Design review of a minibinder against a MEKHLA domain-containing protein

The target is a MEKHLA domain-containing protein, or possibly one domain of it: MDAAMSLQPWQMPEIQDWTQILLDSYEQGLGRSLIPRNTDRLEEAEALFKVPFVVVSHNGAADPLLNYGNQTALDLWELEWSQFCGLPSRLTAEPDQRETRSQMLSDALAKGYIDNYSGIRISSQGRRFRIDRATIWTLRQPDGQPCGQAATFTEWYFLD

The starting design is a 93-residue minibinder: MRRRSFFSAAEIRRMAARLKEYFGIDDLEALFEFARDRFEGAEDEEELEEAYEFQIRALNAFALENDVSLRDYVAARDVITEAYEEVLERMRQ

Predicted structure:
């Protein structure tokens, strides 16, 4: 690691590439844009990272690992980017919610998206919160191959 | 042959179960001590990196099999990663 080169996630070329997948797949699946679109990949990556709503994604591995969380997501889960990326995504749900989450993610894969997910999550510090309406969409490479899933939501509330 | 360094989810879970049963690794502390011993025994960076990748996959399988909290998982991963980085730094000097 080079401490003198502390880049923001959205300044990394690979994250800019992933941002295009996030945004393009959302448009393909839902028929509308998640954020305003333009031709500047850096501006889009910064904009998505800084929106005041949560955006997270995981890869398409058999046990998916988180590979993106914007600043709002990092704040909500109380994690740094380096801690967030690489987490098994299943661990972000309470144990008794994990099967329901798995079924809804499977449904989203089959349909391309769902927009009515609700569930309880726990931050890294043990703070429980409820998400009432999340959109989950399938991520696809330009050639159409599935490569993960993403979720976005604008409202949550803590259960303390 | 193992250049992809990818084990299936089922393979990782079986490895975690064997670690628990065979080596007495019942909790995250024991998993960390096992990981540190393996890192210190690595002879070069390639072997060290393979040990690290194995230990992270084992931690993931252990965490999923045992419903480990997110807090405990992150703490364990950070400690394992710090141990790996310490050994890597020594090798590069």
């Amino acid at each position: 690691m080079d401490a003198a080169m502390s880049l923001q996630p959205w300044q990394m070329p690979e994250i800019q590439d992933w941002t295009q997948i996030l945004l393009d797949s959302y448009e393909q699946g839902l028929g509308r844009s998640l954020i305003p679109r333009n031709t500047d990949r850096l501006e889009e990556a910064e904009a998505l990272f800084k929106v005041p709503f949560v955006v997270v994604s995981h890869n398409g591995a058999a046990d998916p690992l988180l590979n993106y969380g914007n600043q709002t997501a990092l704040d909500l889960w109380e994690l740094e980017w380096s801690q967030f990326c690489g987490l098994p995504s299943r661990l972000t749900a309470e144990p008794d919610q994990r099967e329901t989450r798995s079924q809804m993610l499977s449904d989203a894969l089959a349909k391309g998206y769902i927009d009515n997910y609700s569930g309880i999550r726990i931050s890294s510090q043990g703070r429980r919160f409820r998400i009432d309406r999340a959109t989950i969409w399938t991520l696809r490479q330009p050639d159409g191959q599935p490569c993960g899933q993403a979720a976005t939501f604008t409202e949550w509330y803590f259960l303390d | 042959m193992r250049r992809r360094s990818f084990f299936s989810a089922a393979e990782i879970r079986r490895m975690a179960a064997r670690l628990k049963e065979y080596f007495g690794i019942d909790d995250l502390e024991a998993l960390f001590e096992f990981a540190r011993d393996r890192f210190e025994g690595a002879e070069d960076e390639e072997e060290l990196e393979e040990a690290y990748e194995f230990q992270i996959r084992a931690l993931n399988a252990f965490a999923l099999e045992n419903d480990v909290s997110l807090r405990d998982y992150v703490a364990a991963r950070d400690v394992i990663t710090e141990a790996y980085e310490e050994v890597l730094e020594r090798m590069r000097q």

All structures and binding effects described here are computed predictions, and none has been measured.

The binder sits on the target through helices 3 and 4 and the loop between them. From helix 3, N60, A63 and L64 lie against a target patch comprising D63, P88, R90 and L91. The binder's loop residue D67 touches target P95 and forms a salt bridge with R98. From helix 4, L70, Y73 and V74 cover target L79, L87, P88, L91 and S124, while R71 reaches target Q125. Binder R77 hydrogen-bonds to the backbone of target S82, Q83, C85 and G86, and binder D78 to target Q83. This design is the current lead until a mutant outperforms it.

1. If D78E is engineered into this binder, the target is predicted to find it an essentially unchanged partner. Glutamate keeps the charge and the hydrogen bond to target Q83, so this helix 4 site seems to accommodate the extra length. The edit is not kept.

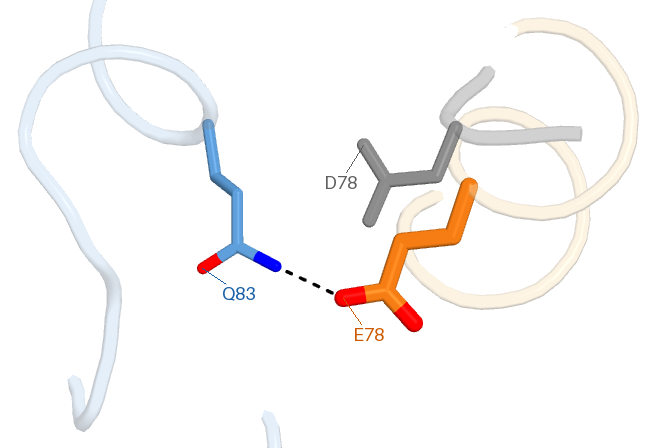
D78E beside target Q83, with the old side chain in gray, the new one in orange and the target in blue. Dashes in these pictures mark polar contacts in a single prediction; the text follows the consensus of the predictions, so the two can differ.

2. The mutant N60S, L70W, R77A is annotated as strongly affinity-lowering in the prediction. It has no reliable placement on the target and is dropped. Serine shortens the residue touching target P88, tryptophan adds bulk against L87 and S124, and alanine cannot make arginine's hydrogen bonds. Any of these could be responsible.

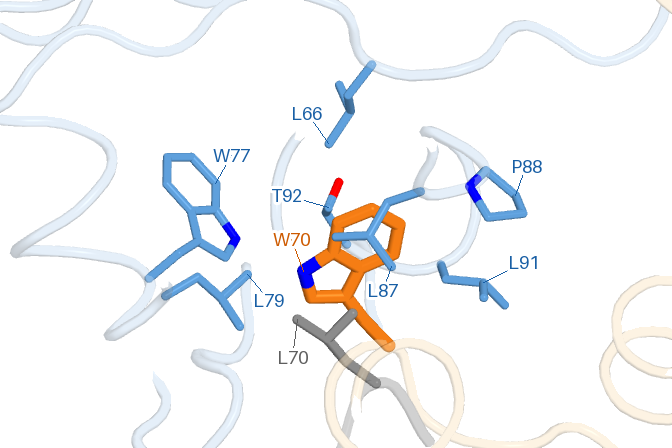
L70W, laid onto the earlier design's pose, among target residues including L79, L87, P88 and L91.

3. With A63L, the modelled binder holds the target much less firmly. Alanine rests against target L91, and leucine leaves the docking uncertain. Although leucine is a reasonable chemical match, helix 3 probably lies too close here to admit it. Alanine stays.

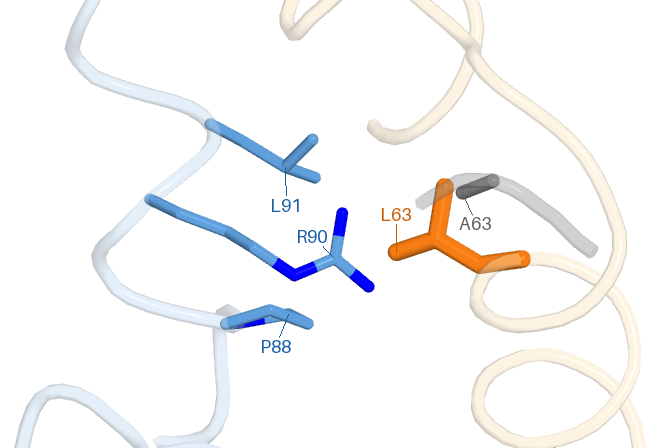
A63L near target P88, R90 and L91.

4. Carrying L64Y, the binder is predicted to be stronger than the current lead. Tyrosine keeps leucine's contacts with target D63 and R90 but gives up P88 and L91. A broad ring with a polar tip plausibly suits those charged neighbors. Binder F6 also meets target G60, and the backbone of binder A63 hydrogen-bonds to R90, while the N60 contact with target P88 and the D67 salt bridge lapse. This mutant becomes the current lead.

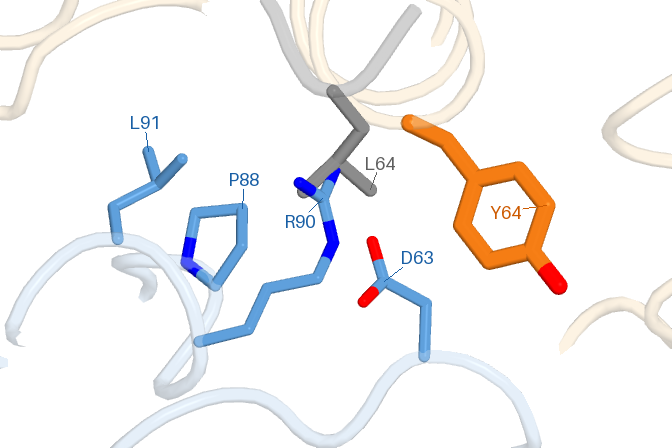
L64Y with target D63, P88, R90 and L91.

5. Under F34L, G41A and D67E, computed affinity for the target goes up. Loop residue D67 only grazes target P95 and R98, whereas the longer glutamate settles against P95. The helix 2 positions make no lasting target contact, though alanine in place of glycine may steady that helix. Credit cannot be assigned, and all three edits carry forward.

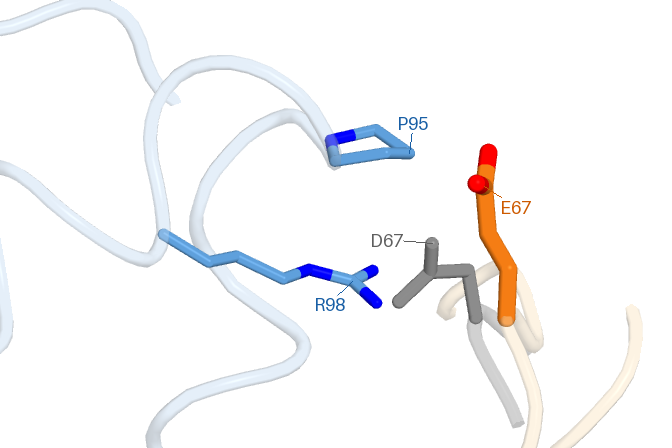
D67E near target P95 and R98.

6. If N60D is introduced, the target is expected to find the binder a looser partner. Asparagine brushes target D63, L65, G86, P88 and R90, and aspartate still brushes L65, P88 and R90. Such faint contacts explain little, but a negative charge may be unwelcome near hydrophobic residues and the acidic target D63. Asparagine stays.

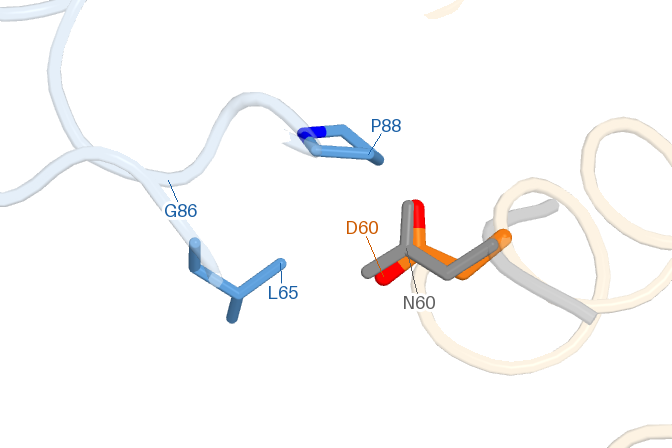
N60D near target L65, G86 and P88.

7. The mutant A10E, R18E, Q55M is annotated as affinity-enhancing by prediction. Positions 10 and 18 in helix 1 and position 55 in helix 3 have no persistent target contact before or after. The contacts therefore leave the gain unexplained; altered charge or internal packing may contribute. All three edits join the current lead.

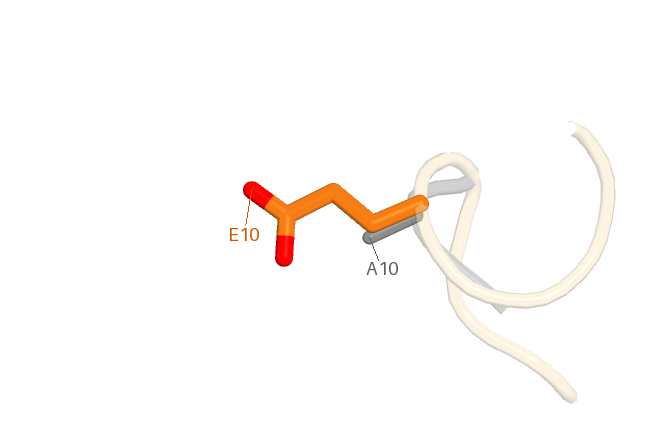
A10E, with no target residue close enough to draw.

8. With M1H, V68E and Y73W, the binder is predicted to hold the target far less firmly. In the current lead, M1 skims target E14, the V68 backbone hydrogen-bonds to target R98, and Y73 lies on target L87, P88 and L91. The mutant finds no dependable pose and is discarded. Crowding by tryptophan is plausible, but its effect is not isolated.

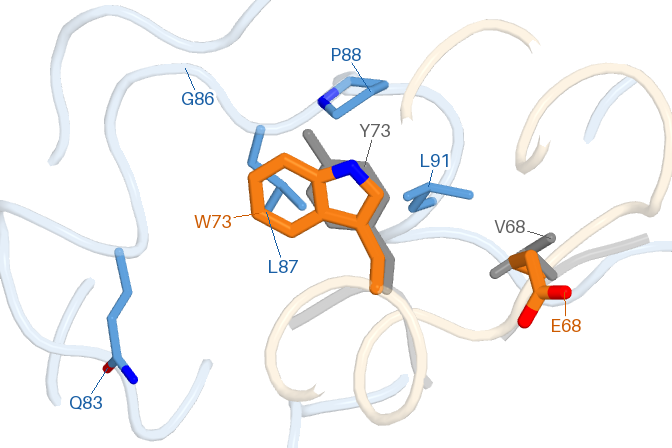
Y73W and V68E, with target residues including L87, P88 and L91.

9. Carrying F6D, Y64E and L70F, the binder is expected to be much weaker than the current lead. It cannot be docked with confidence and is set aside. Acids replace the rings lying on target N59, G60 and A61 (binder F6) and target D63 (binder Y64), the latter risking charge repulsion. Phenylalanine may also overfill leucine's space among target L87, L91, S123 and S124. These causes cannot be separated.

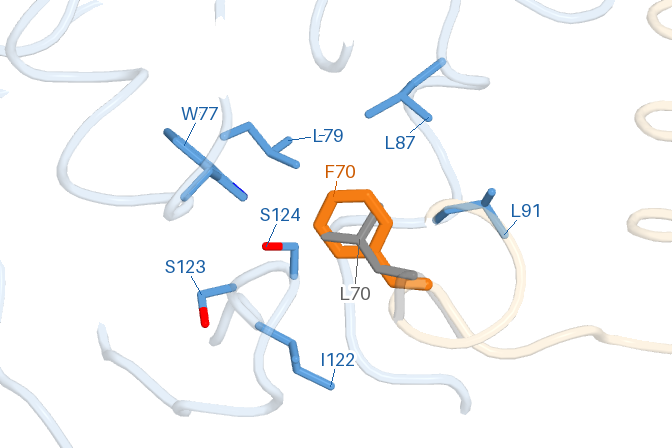
L70F among target residues including L87, L91, S123 and S124.

10. Under R77H, predicted affinity goes down sharply. Arginine hydrogen-bonds to the backbone of target Q83 and C85 and lies on G86. Histidine instead bonds to the S82 backbone and contacts S82 and Q83. The pose shifts, with binder F6 leaving target N59, G60 and A61 for E14 and W18. Arginine's reach and multiple hydrogen-bond donors appear to anchor the arrangement, and it is retained.

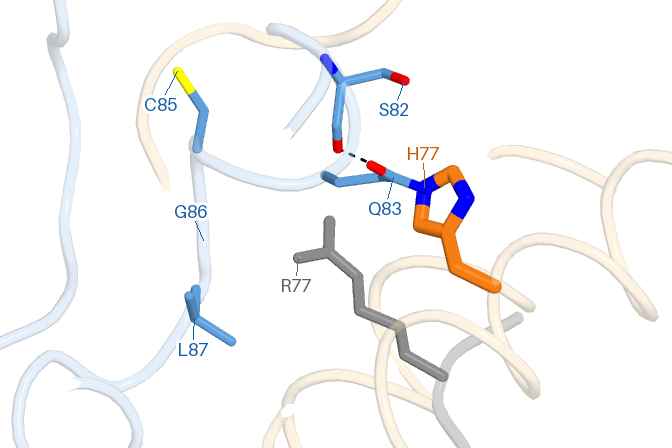
R77H beside target S82, Q83, C85, G86 and L87.

11. If Y73F is built in, the target is predicted to find the binder much the same partner. Both rings cover target L87, P88 and L91, suggesting that the hydroxyl matters little. Binder V74 and R77 gain contact with L87, while L70 loses target S123 and D78 loses its bond to target Q83. The current lead keeps tyrosine.

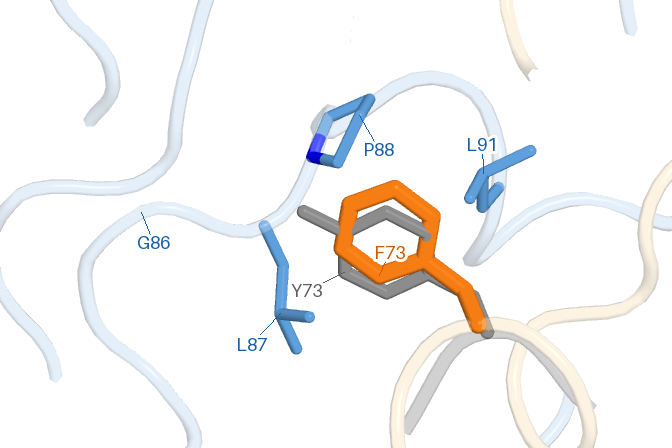
Y73F against target G86, L87, P88 and L91.

12. The mutant Y64A is annotated as markedly affinity-lowering in the model. Tyrosine lies against target D63, whereas alanine hardly reaches D63 or R90, and binder F6 loses target G60. Since leucine also fared less well than tyrosine, the position seems to reward a large, flat side chain. Tyrosine stays.

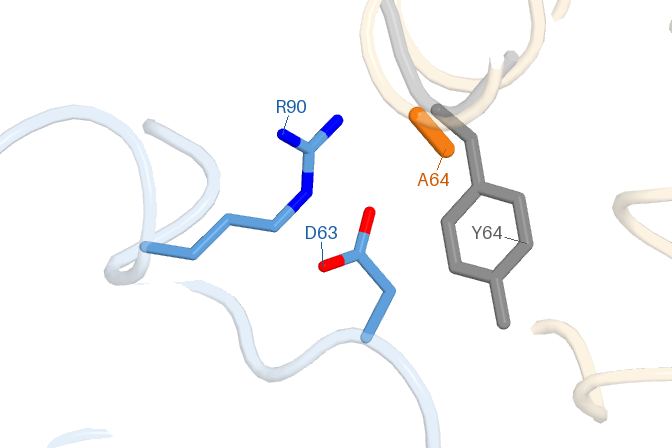
Y64A near target D63 and R90.

13. With E67I, R77K and D78A, the modelled binder holds the target less firmly. Isoleucine preserves the contact with target P95, but lysine merely grazes target C85 and alanine loses target Q83. Binder R71 also lets go of target Q125. Positive charge alone may not replace arginine's hydrogen bonding, although the combined edits leave this unproven. None is kept.

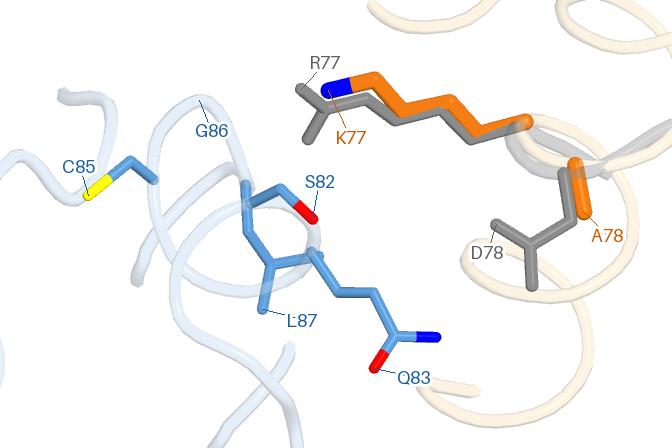
R77K and D78A near target S82, Q83, C85, G86 and L87.

14. Carrying D78P, the binder is predicted to be weaker than the current lead. The hydrogen bond to target Q83 disappears, while binder V74 gains target L87. That bond also vanished with Y73F at no evident cost, so proline's tendency to distort a helix may matter more. Aspartate stays.

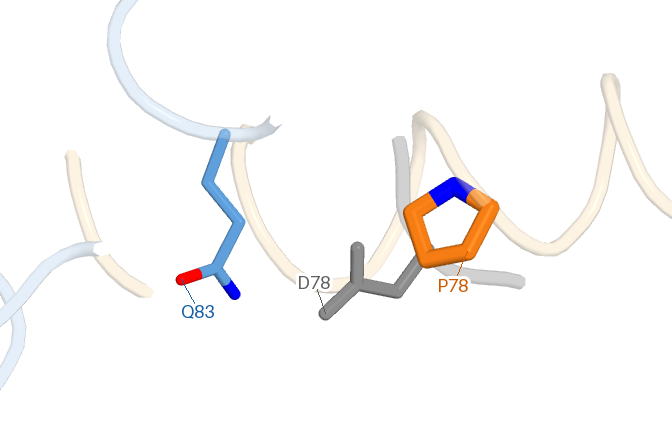
D78P beside target Q83.

15. Under S8W, A9P and A63N, computed affinity goes down steeply. Binder S8 and A9, at the start of helix 1, lightly touch target A62, and the binder's A63 backbone bonds to target R90. The mutant has no trustworthy pose and is dropped. As with A63L, position 63 may be crowded, but the tryptophan or proline could also be responsible.

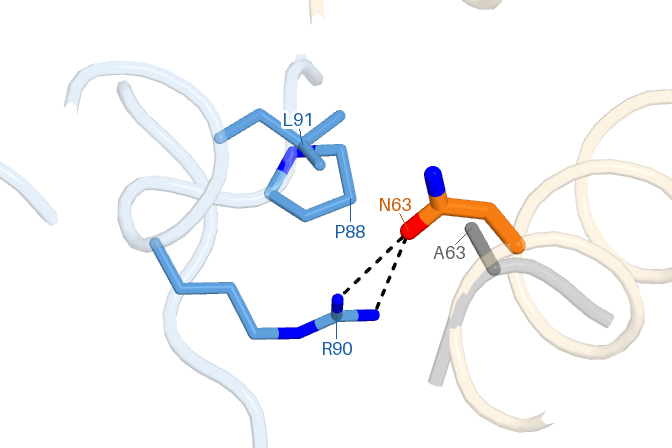
A63N near target P88, R90 and L91.

16. If D37E is engineered in, the target is expected to find the binder a tighter partner. Neither acid at this helix 2 position makes sustained target contact. Elsewhere, binder S5 gains a hydrogen bond to target N59, and F6 trades its packing on target N59, G60 and A61 for a backbone-to-backbone bond with A62. The effect appears indirect, and its route is unclear. The edit is kept.

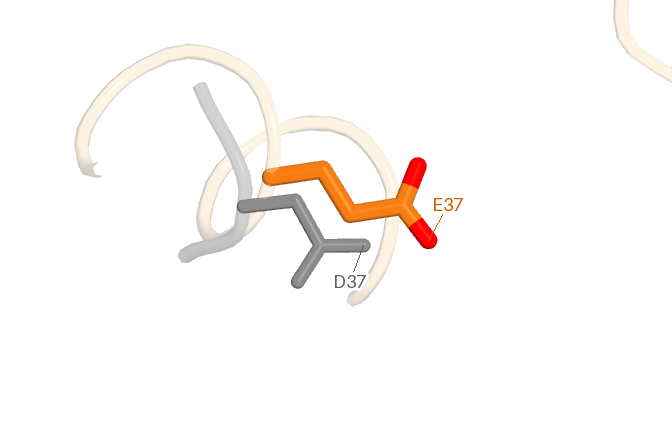
D37E, with no target residue near enough to draw.

This last mutant is the best overall, combining A10E, R18E, F34L, D37E, G41A, Q55M, L64Y and D67E. It is predicted to bind far better than the starting design, through a confidently modelled interface.

Its sequence is: MRRRSFFSAEEIRRMAAELKEYFGIDDLEALFELARERFEAAEDEEELEEAYEFMIRALNAFAYENEVSLRDYVAARDVITEAYEEVLERMRQ

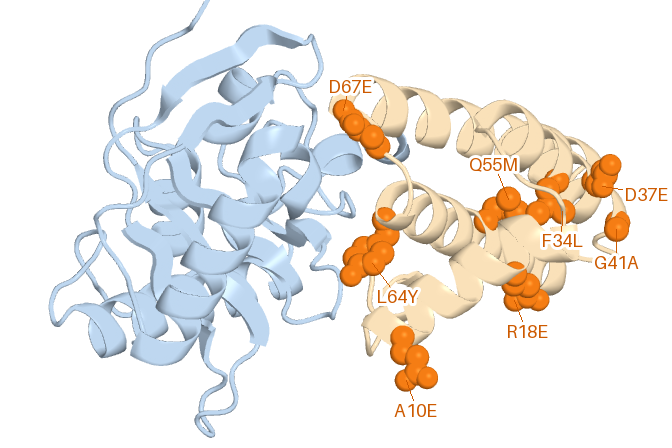
The final complex, with the target in pale blue, the binder in pale orange and side chains changed from the start as orange spheres.

The predictions favor an interface built on binder helices 3 and 4. They favor tyrosine at 64 against target D63 and R90, small alanine at 63, neutral asparagine at 60 beside target P88, and arginine at 77 for the target backbone at S82, Q83 and C85. The target's hydrophobic surface at L79, L87, P88 and L91 is served by binder L70, V74 and either tyrosine or phenylalanine at 73. Binder E67 on target P95, I12 on target D63, and S5 and F6 at target N59 and A62 complete the interface, though their individual worth is untested.

The single edits argue against leucine at binder position 63, alanine at 64, aspartate at 60, histidine at 77 and proline at 78, where either acid serves. Larger rings at 70 and 73 are suspect only from combined edits. Positions away from the target also deserve attention, since edits there improve predicted binding without touching it.